# Single substitutions in a minibinder against a GAF domain-containing protein

Target, a GAF domain-containing protein or possibly one domain of it: MIFEALKPKVATIVGENQWSFDEKLLAICQLLEQNIAHYNWVGFYFRNGQKEELILGPYVGAPTDHTVIPFGKGICGQVAVSNQNFVVPDVAAQDNYIACSWSVKSEIVIPLFVDGKNIGQIDIDSNQLDPFTEDDERFLEFVNQAISKIYPKS

Starting design, a helical minibinder of 90 residues: MELTPEERALLDEALERQGRKNGMTPEEFERLKAEAEDFVRTNPTDDLKEIVRRARELIREAGMTREEAEKFERLLGIMWQFLRVIAARR

Predicted complex (target, then binder):
Amino acid sequence: MIFEALKPKVATIVGENQWSFDEKLLAICQLLEQNIAHYNWVGFYFRNGQKEELILGPYVGAPTDHTVIPFGKGICGQVAVSNQNFVVPDVAAQDNYIACSWSVKSEIVIPLFVDGKNIGQIDIDSNQLDPFTEDDERFLEFVNQAISKIYPKS
Amino acid sequence: MELTPEERALLDEALERQGRKNGMTPEEFERLKAEAEDFVRTNPTDDLKEIVRRARELIREAGMTREEAEKFERLLGIMWQFLRVIAARR
């Protein structure tokens, strides 16, 4: 129900002619964090050109010092290599987890594909255990697909 | 950095929504918002790692509880990100 109500709002943000790409992503982060109770940190990471690392993009939530994440390291780094959604119901059970804050209990990371290439991801931290379902995955895939249509290719 | 009235209104709206989501009383919200505004004003860096380090120092020095620190950090994050995006536009 909430995800279907948010889809038109995501589309409106993506279509805003007056906003930069980063402004649109920030507005999407704000929309998701404000309307979804278990989305407590919402952010994007992007591949750093040809380097095997992710660079932190727009986000909403507590500041983080994880501004550069090597491929393979942590949940986000694993998604950069696997090209698959990663739903983590309990971060305390993960061996390869980069600690963010005291309150984070779960995480979902969905890769962002542009022209078939994994160039980034949306990263959601939650203060609740096991809050993410297939509905979250489908919704976040929708969000990433909308973003891929406006991704600056130059 | 000086925000236009429109930019200020957008930022204030985002902060108020965050306060409601986190169950802040009006008094708590205004206090933590003022703390975050003062922090951003007195720490003029675009280095996020430095912001995190300085914010943790402030939290420790002020004796914030875990709950207060989390609320402060959420308001700070919104404020810092908003200002960074606006600065990049200009």
């Amino acid at each position: 129900m909430i995800f279907e109500a948010l889809k038109p709002k995501v589309a409106t943000i993506v279509g805003e002619n007056q906003w930069s790409f980063d402004e649109k992503l920030l507005a999407i982060c704000q929309l998701l964090e404000q309307n979804i109770a278990h989305y407590n940190w919402v952010g994007f990471y992007f591949r750093n050109g040809q380097k095997e690392e992710l660079i932190l993009g727009p986000y909403v939530g507590a500041p983080t010092d994880h501004t550069v994440i090597p491929f393979g390291k942590g949940i986000c780094g694993q998604v950069a290599v696997s090209n698959q959604n990663f739903v983590v119901p309990d971060v305390a059970a993960q061996d390869n987890y980069i600690a963010c804050s005291w309150s984070v209990k779960s995480e979902i990371v969905i890769p962002l594909f542009v022209d078939g290439k994994n160039i980034g991801q949306i990263d959601i931290d939650s203060n609740q255990l096991d809050p993410f379902t297939e509905d979250d995955e489908r919704f976040l895939e929708f969000v990433n697909q909308a973003i891929s249509k406006i991704y600056p290719k130059s | 950095m000086e925000l236009t009235p429109e930019e200020r209104a957008l930022l204030d709206e985002a902060l108020e929504r965050q306060g409601r989501k986190n169950g802040m009383t009006p008094e708590e919200f205004e206090r933590l918002k003022a703390e975050a505004e003062d922090f951003v004003r007195t720490n003029p860096t675009d280095d996020l790692k430095e912001i995190v380090r300085r914010a943790r120092e402030l939290i420790r020095e002020a004796g914030m509880t875990r709950e207060e620190a989390e609320k402060f950090e959420r308001l700070l994050g919104i404020m810092w990100q908003f200002l960074r995006v606006i600065a990049a536009r200009r």

The site on the target has a helical stretch from Asp22 to Gln34, strand residues at Asn40 and from Leu56 to Val60, and several loops. One loop runs from Gly61 to Thr67, and another carries Trp102 and Ser103. The starting design cannot be placed on this surface with confidence.

All structures and binding effects here are computed, not measured. Each step makes one substitution in the current lead, the best design so far, and is compared with it.

## Step 1. Glycine in place of Lys49

Glycine in place of Lys49, in the binder's third helix, leaves predicted binding about the same. Neither version has a reliable position on the target, so there are no contacts to interpret. The starting design remains the current lead.

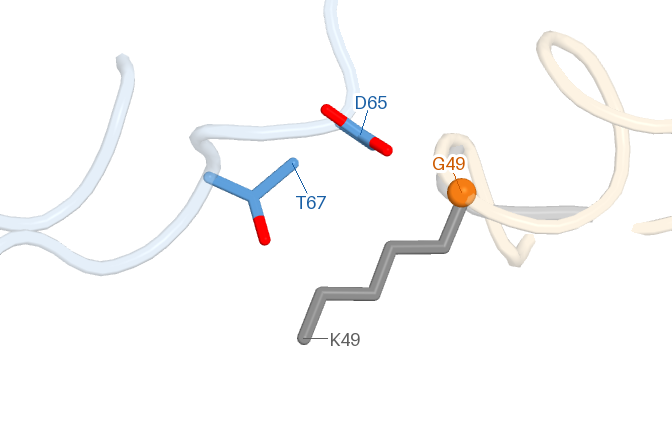
Glycine in place of Lys49 with target Asp65 and Thr67; in the close-ups the old side chain is gray, the new one orange and the target's residues blue. The close-ups each come from a single predicted structure, whose polar contacts are dashed; some don't hold up in repeat predictions, and the text doesn't count them.

## Step 2. Aspartate in place of Leu76

With aspartate in place of Leu76, in helix 4, the design is predicted to bind more weakly. Its placement is still uncertain, so contacts cannot explain the result. Exchanging a hydrophobic, helix-favoring residue for a short charged one may unsettle the binder's own fold. Leu76 stays.

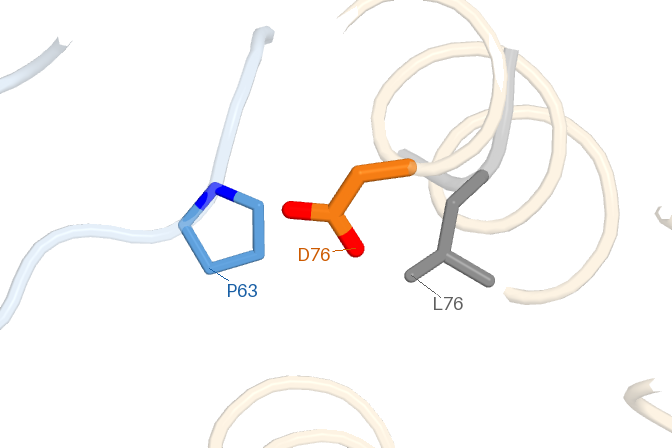
Aspartate in place of Leu76 with target Pro63, the old binder overlaid on the new pose.

## Step 3. Glutamine in place of Leu48

The modelled interaction gets much stronger with glutamine in place of Leu48, in helix 3. The binder, previously without a dependable pose, now has a defined one. Gln48 rests against target Leu56, Tyr59 and Thr67, and hydrogen-bonds to Tyr59 and the backbone of Thr64.

Glutamine ends in an amide that can both donate and accept hydrogen bonds, which leucine's side chain cannot do. It probably anchors the binder by linking the target's strand to the adjoining loop. This variant becomes the current lead.

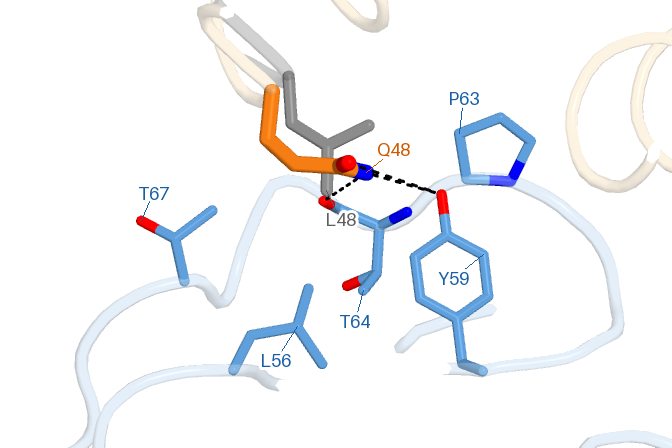
Glutamine in place of Leu48 with target Leu56, Tyr59, Pro63, Thr64 and Thr67.

## Step 4. Glutamine in place of Arg89

Glutamine in place of Arg89, at the end of helix 4, is predicted to be tolerated, with no clear change. The arginine lies against target Glu23 and forms a salt bridge with it, whereas the glutamine hydrogen-bonds to target Ser20. One polar contact may make up for the other, or neither may matter much. The lead keeps Arg89.

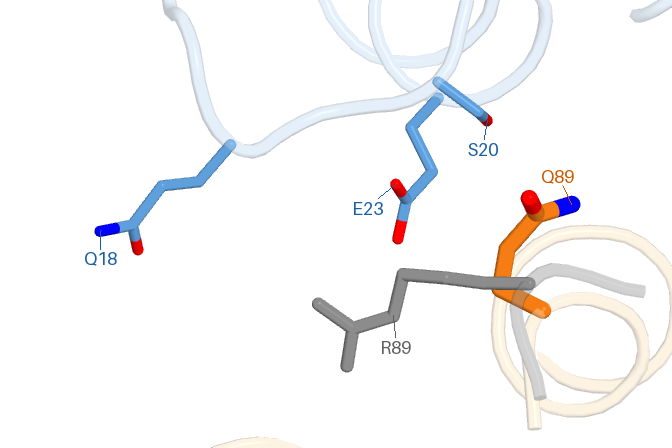
Glutamine in place of Arg89 with target Gln18, Ser20 and Glu23.

## Step 5. Methionine in place of Ala55

The variant with methionine in place of Ala55, in helix 3, is predicted to bind more tightly. Alanine has no consistent contact with the target, while methionine reaches target Pro63. Binder Leu76 gives up its own contact with that proline. A long, flexible, nonpolar side chain plausibly covers the proline ring well enough to outweigh that loss. Met55 joins Gln48 in the current lead.

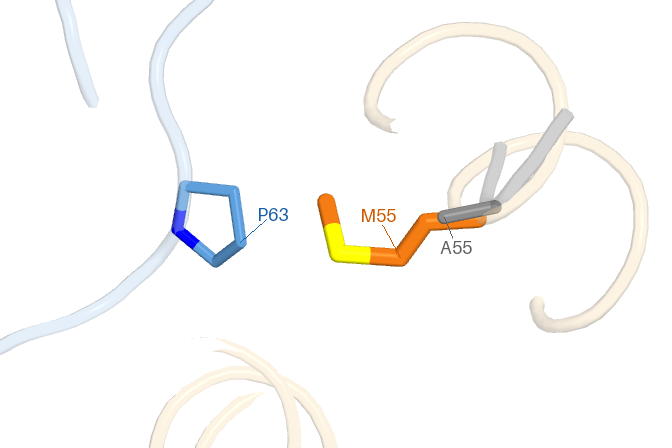
Methionine in place of Ala55 with target Pro63.

## Step 6. Proline in place of Arg66

Proline in place of Arg66, early in helix 4, is predicted to be damaging. Both residues sit against target Trp102, so the contacts offer no clear explanation. Proline may cover the indole ring less well than a long arginine does, or it may constrain the local backbone. Arg66 is retained.

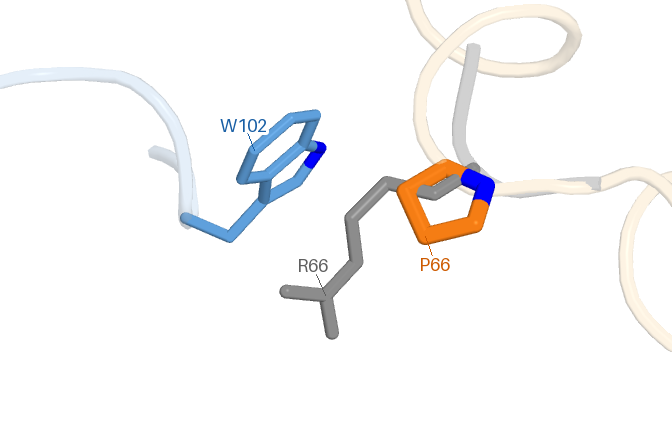
Proline in place of Arg66 with target Trp102.

## Step 7. Tyrosine in place of Met55

With tyrosine in place of Met55, the modelled interaction gets much weaker. Tyrosine keeps the contact with target Pro63 and even adds a hydrogen bond to its backbone, so contacts alone do not account for the drop. One reading of this position is that alanine is too short, a rigid aromatic ring is awkward to fit, and methionine has both reach and flexibility. Met55 stays.

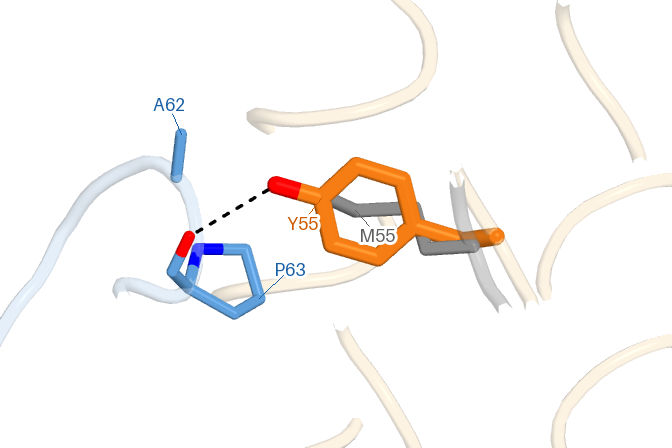
Tyrosine in place of Met55 with target Ala62 and Pro63.

## Step 8. Alanine in place of Arg17

Alanine in place of Arg17, in helix 1, is predicted to be advantageous. Either residue lies against target Gln34, and no new contact explains the gain. Alanine favors a helix and may provide the same contact without a long charged side chain to accommodate. The current lead now carries Ala17, Gln48 and Met55.

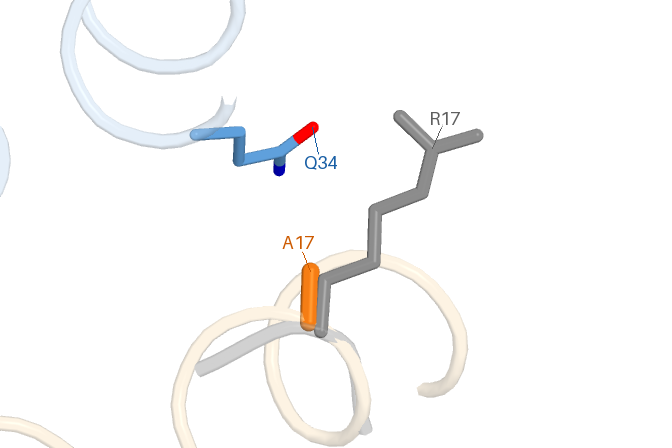
Alanine in place of Arg17 with target Gln34.

## Step 9. Tryptophan in place of Gly77

The design with tryptophan in place of Gly77, in helix 4, is predicted to bind far more weakly. The glycine only grazes target Gly61 and Pro63, and with tryptophan the binder can no longer be positioned reliably. The helix probably passes too close to this loop to admit a large ring, so a residue with little contact can still matter for its size. Gly77 is kept.

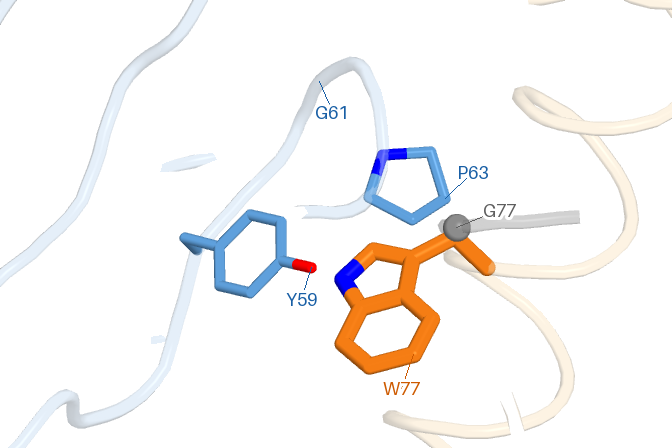
Tryptophan in place of Gly77 with target Tyr59, Gly61 and Pro63.

## Step 10. Threonine in place of Gln48

Threonine in place of Gln48 is predicted to be severely damaging. Of glutamine's target partners only Thr67 remains: the packing against Leu56 and Tyr59 disappears, along with the hydrogen bonds to Tyr59 and Thr64. Threonine is polar but apparently too short to span the site. Together with the result for leucine, this suggests that position 48 needs both length and a polar tip. The lead retains Gln48.

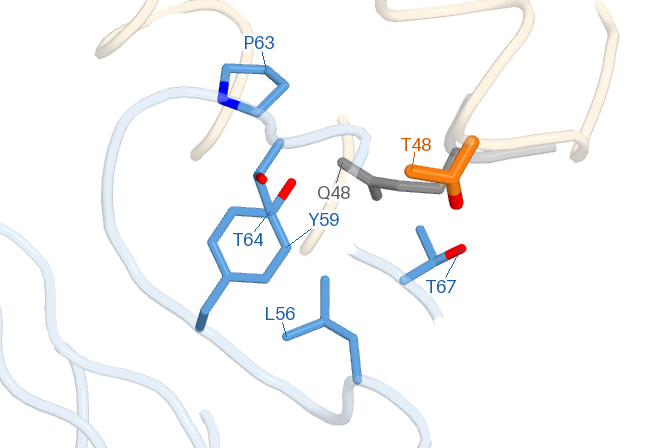
Threonine in place of Gln48 with target Leu56, Tyr59, Pro63, Thr64 and Thr67.

## Step 11. Serine in place of Val52

The modelled interaction gets weaker with serine in place of Val52, in helix 3. Valine nestles against target Pro63, Thr64 and Asp65, and serine trades that packing for a hydrogen bond to the Thr64 backbone. The bond seems not to repay the lost nonpolar contact, perhaps because both partners must shed water to form it. Val52 stays.

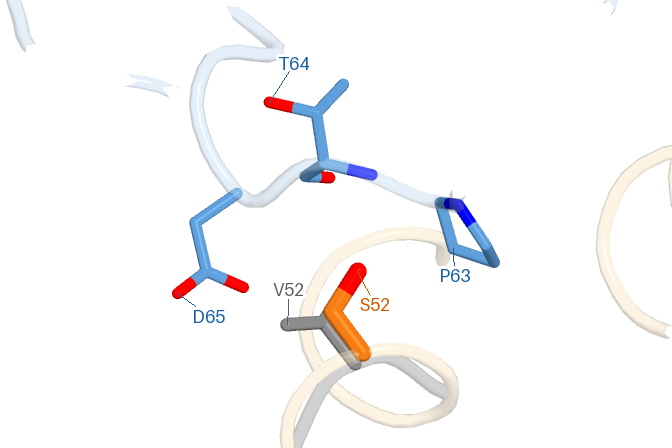
Serine in place of Val52 with target Pro63, Thr64 and Asp65.

## Step 12. Alanine in place of Gln18

Predicted binding is essentially unchanged with alanine in place of the binder's Gln18, in helix 1. The glutamine hydrogen-bonds to target Glu33, while alanine makes no lasting contact. That bond appears to be dispensable, possibly because binder Lys21 also engages Glu33. The substitution is not carried forward.

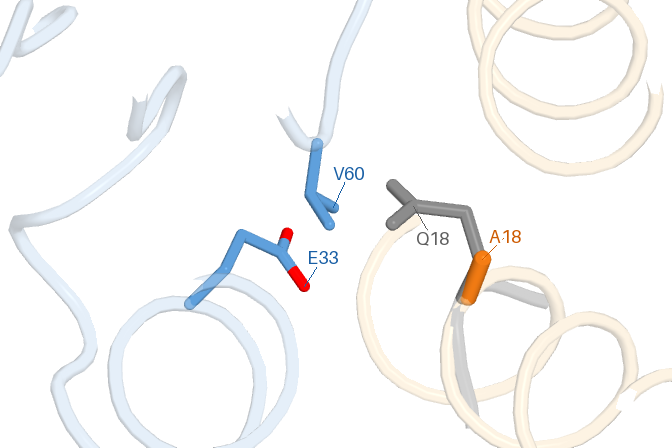
Alanine in place of binder Gln18 with target Glu33 and Val60.

## Step 13. Glycine in place of Ala69

Glycine in place of Ala69, in helix 4, is predicted to be tolerated, without benefit. Alanine's methyl group touches target Trp102, and glycine has no persistent target contact. This small patch probably contributes little, since binder Arg66 and Glu70 also lie against that tryptophan in the lead. Ala69 remains.

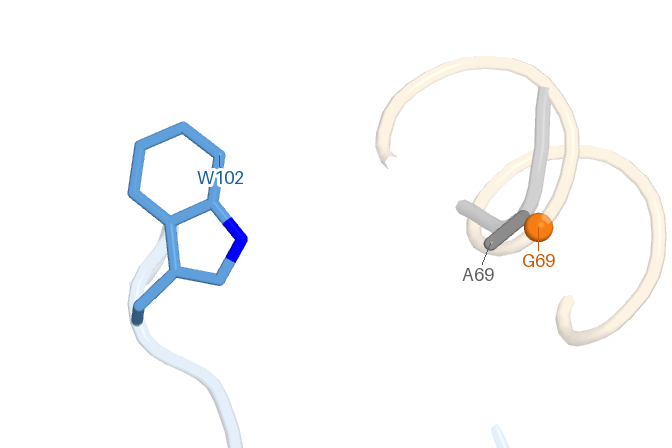
Glycine in place of Ala69 with target Trp102.

## Step 14. Glutamine in place of Arg74

With glutamine in place of Arg74, in helix 4, the binder is predicted to bind more weakly. Arginine lies along target Asn40 and hydrogen-bonds to its backbone, whereas glutamine merely brushes target Asn40, Gly61 and Ala62. A backbone hydrogen bond appears elsewhere, between binder Ala14 and target Gln34, but does not make up the difference. Glutamine can donate hydrogen bonds, so its likely shortcoming is reach. Arg74 is kept.

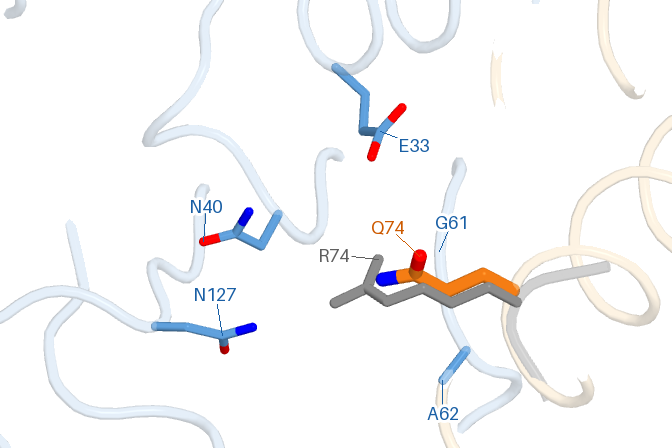
Glutamine in place of Arg74 with target Glu33, Asn40, Gly61, Ala62 and Asn127.

## Step 15. Isoleucine in place of Gln81

Isoleucine in place of Gln81, in helix 4, makes the modelled interaction much weaker. Glutamine sits against target Tyr59 and hydrogen-bonds to its backbone; with isoleucine, the binder's placement becomes uncertain. A branched hydrocarbon cannot supply that bond, which may be what aligns the helix with the target's strand. Gln81 stays.

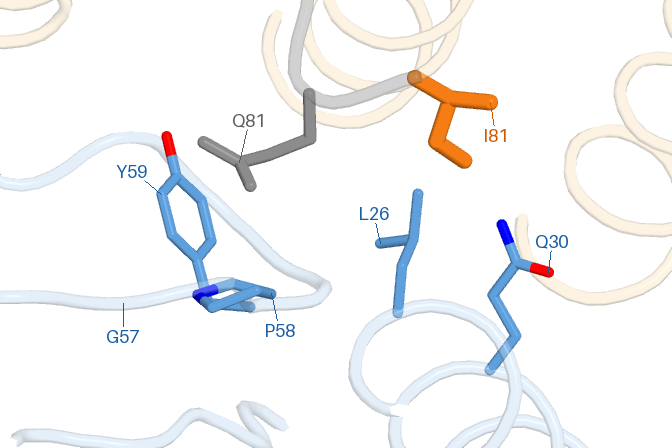
Isoleucine in place of Gln81, overlaid on the earlier design's pose, with target Leu26, Gln30, Gly57, Pro58 and Tyr59.

## Step 16. Glutamate in place of Arg74

Glutamate in place of Arg74 is predicted to be damaging. Like glutamine, it loses arginine's hydrogen bond and close packing at target Asn40, making only glancing contact with Asn40, Gly61 and Ala62. Both the neutral and the acidic replacement fall short, which points to the loss of a long hydrogen-bond donor more than to the added negative charge. The lead is unchanged.

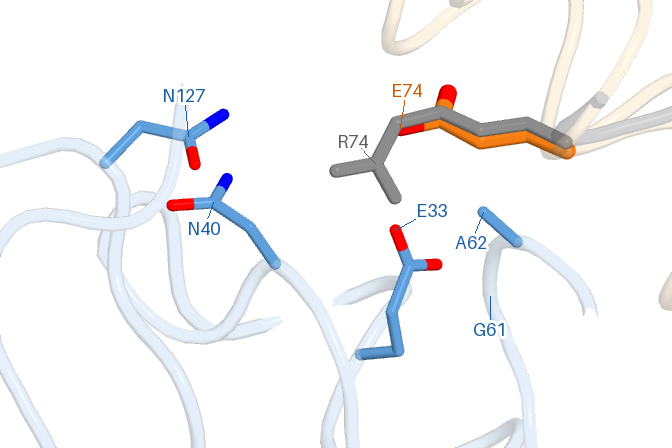
Glutamate in place of Arg74 with target Glu33, Asn40, Gly61, Ala62 and Asn127.

## Step 17. Valine in place of Gln81

The variant with valine in place of Gln81 is predicted to bind far more weakly. Valine loses the hold on target Tyr59 and finds no stable partner. The effect also spreads: binder Gln48 comes away from target Leu56, and binder Glu70 loses its hydrogen bond to target Ser103. As with isoleucine, this suggests that Gln81 helps set the position of the whole binder. The substitution is dropped.

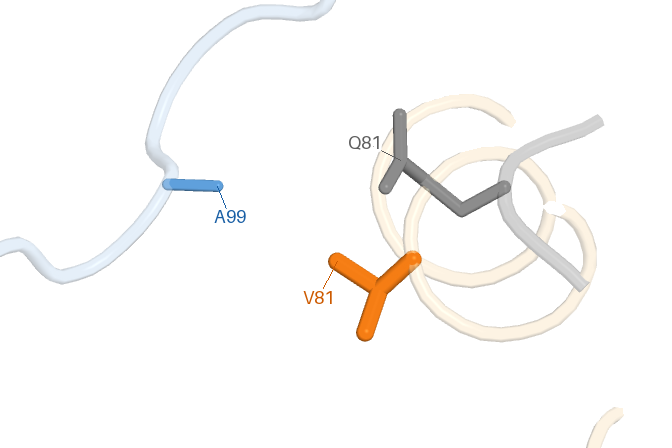
Valine in place of Gln81 with target Ala99, the old binder overlaid on the new pose.

## The final design

The best design overall has alanine in place of Arg17, glutamine in place of Leu48 and methionine in place of Ala55. It is predicted to bind far more tightly than the start, and its interface is modelled with confidence.

Final sequence: MELTPEERALLDEALEAQGRKNGMTPEEFERLKAEAEDFVRTNPTDDQKEIVRRMRELIREAGMTREEAEKFERLLGIMWQFLRVIAARR

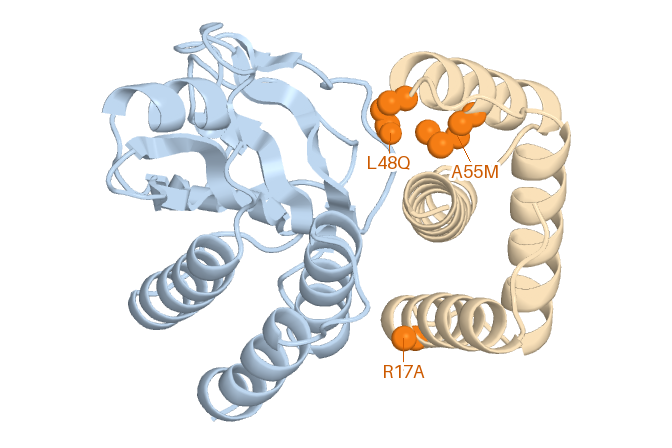
The whole final complex, with the target in pale blue, the binder in pale orange and the side chains that differ from the start as orange spheres.

## What this target wants from a binder

The predictions favor long polar side chains that reach the target's backbone. Binder Gln48 bonds to the Thr64 backbone as well as to Tyr59, Gln81 to the Tyr59 backbone, and Arg74 to the Asn40 backbone. The glutamines matter most: leucine or threonine at 48 and isoleucine or valine at 81 carry large predicted penalties, while glutamine or glutamate at 74 costs less.

Around target Pro63, the models favor nonpolar side chains of fitting size, with valine at binder position 52 and flexible methionine at 55. Position 77 probably needs to stay small, although only tryptophan is compared with glycine. Facing target Gln34, alanine is preferred to arginine at position 17.

The contacts of binder Gln18, Ala69 and Arg89 can each be given up with little predicted effect. The predictions argue against bulky aromatic rings at 55 and 77, proline at 66, serine at 52 and, on evidence from uncertain poses, aspartate at 76. They also warn against judging a substitution by a new hydrogen bond alone: serine at 52 and tyrosine at 55 each add one, and both are predicted to bind more weakly.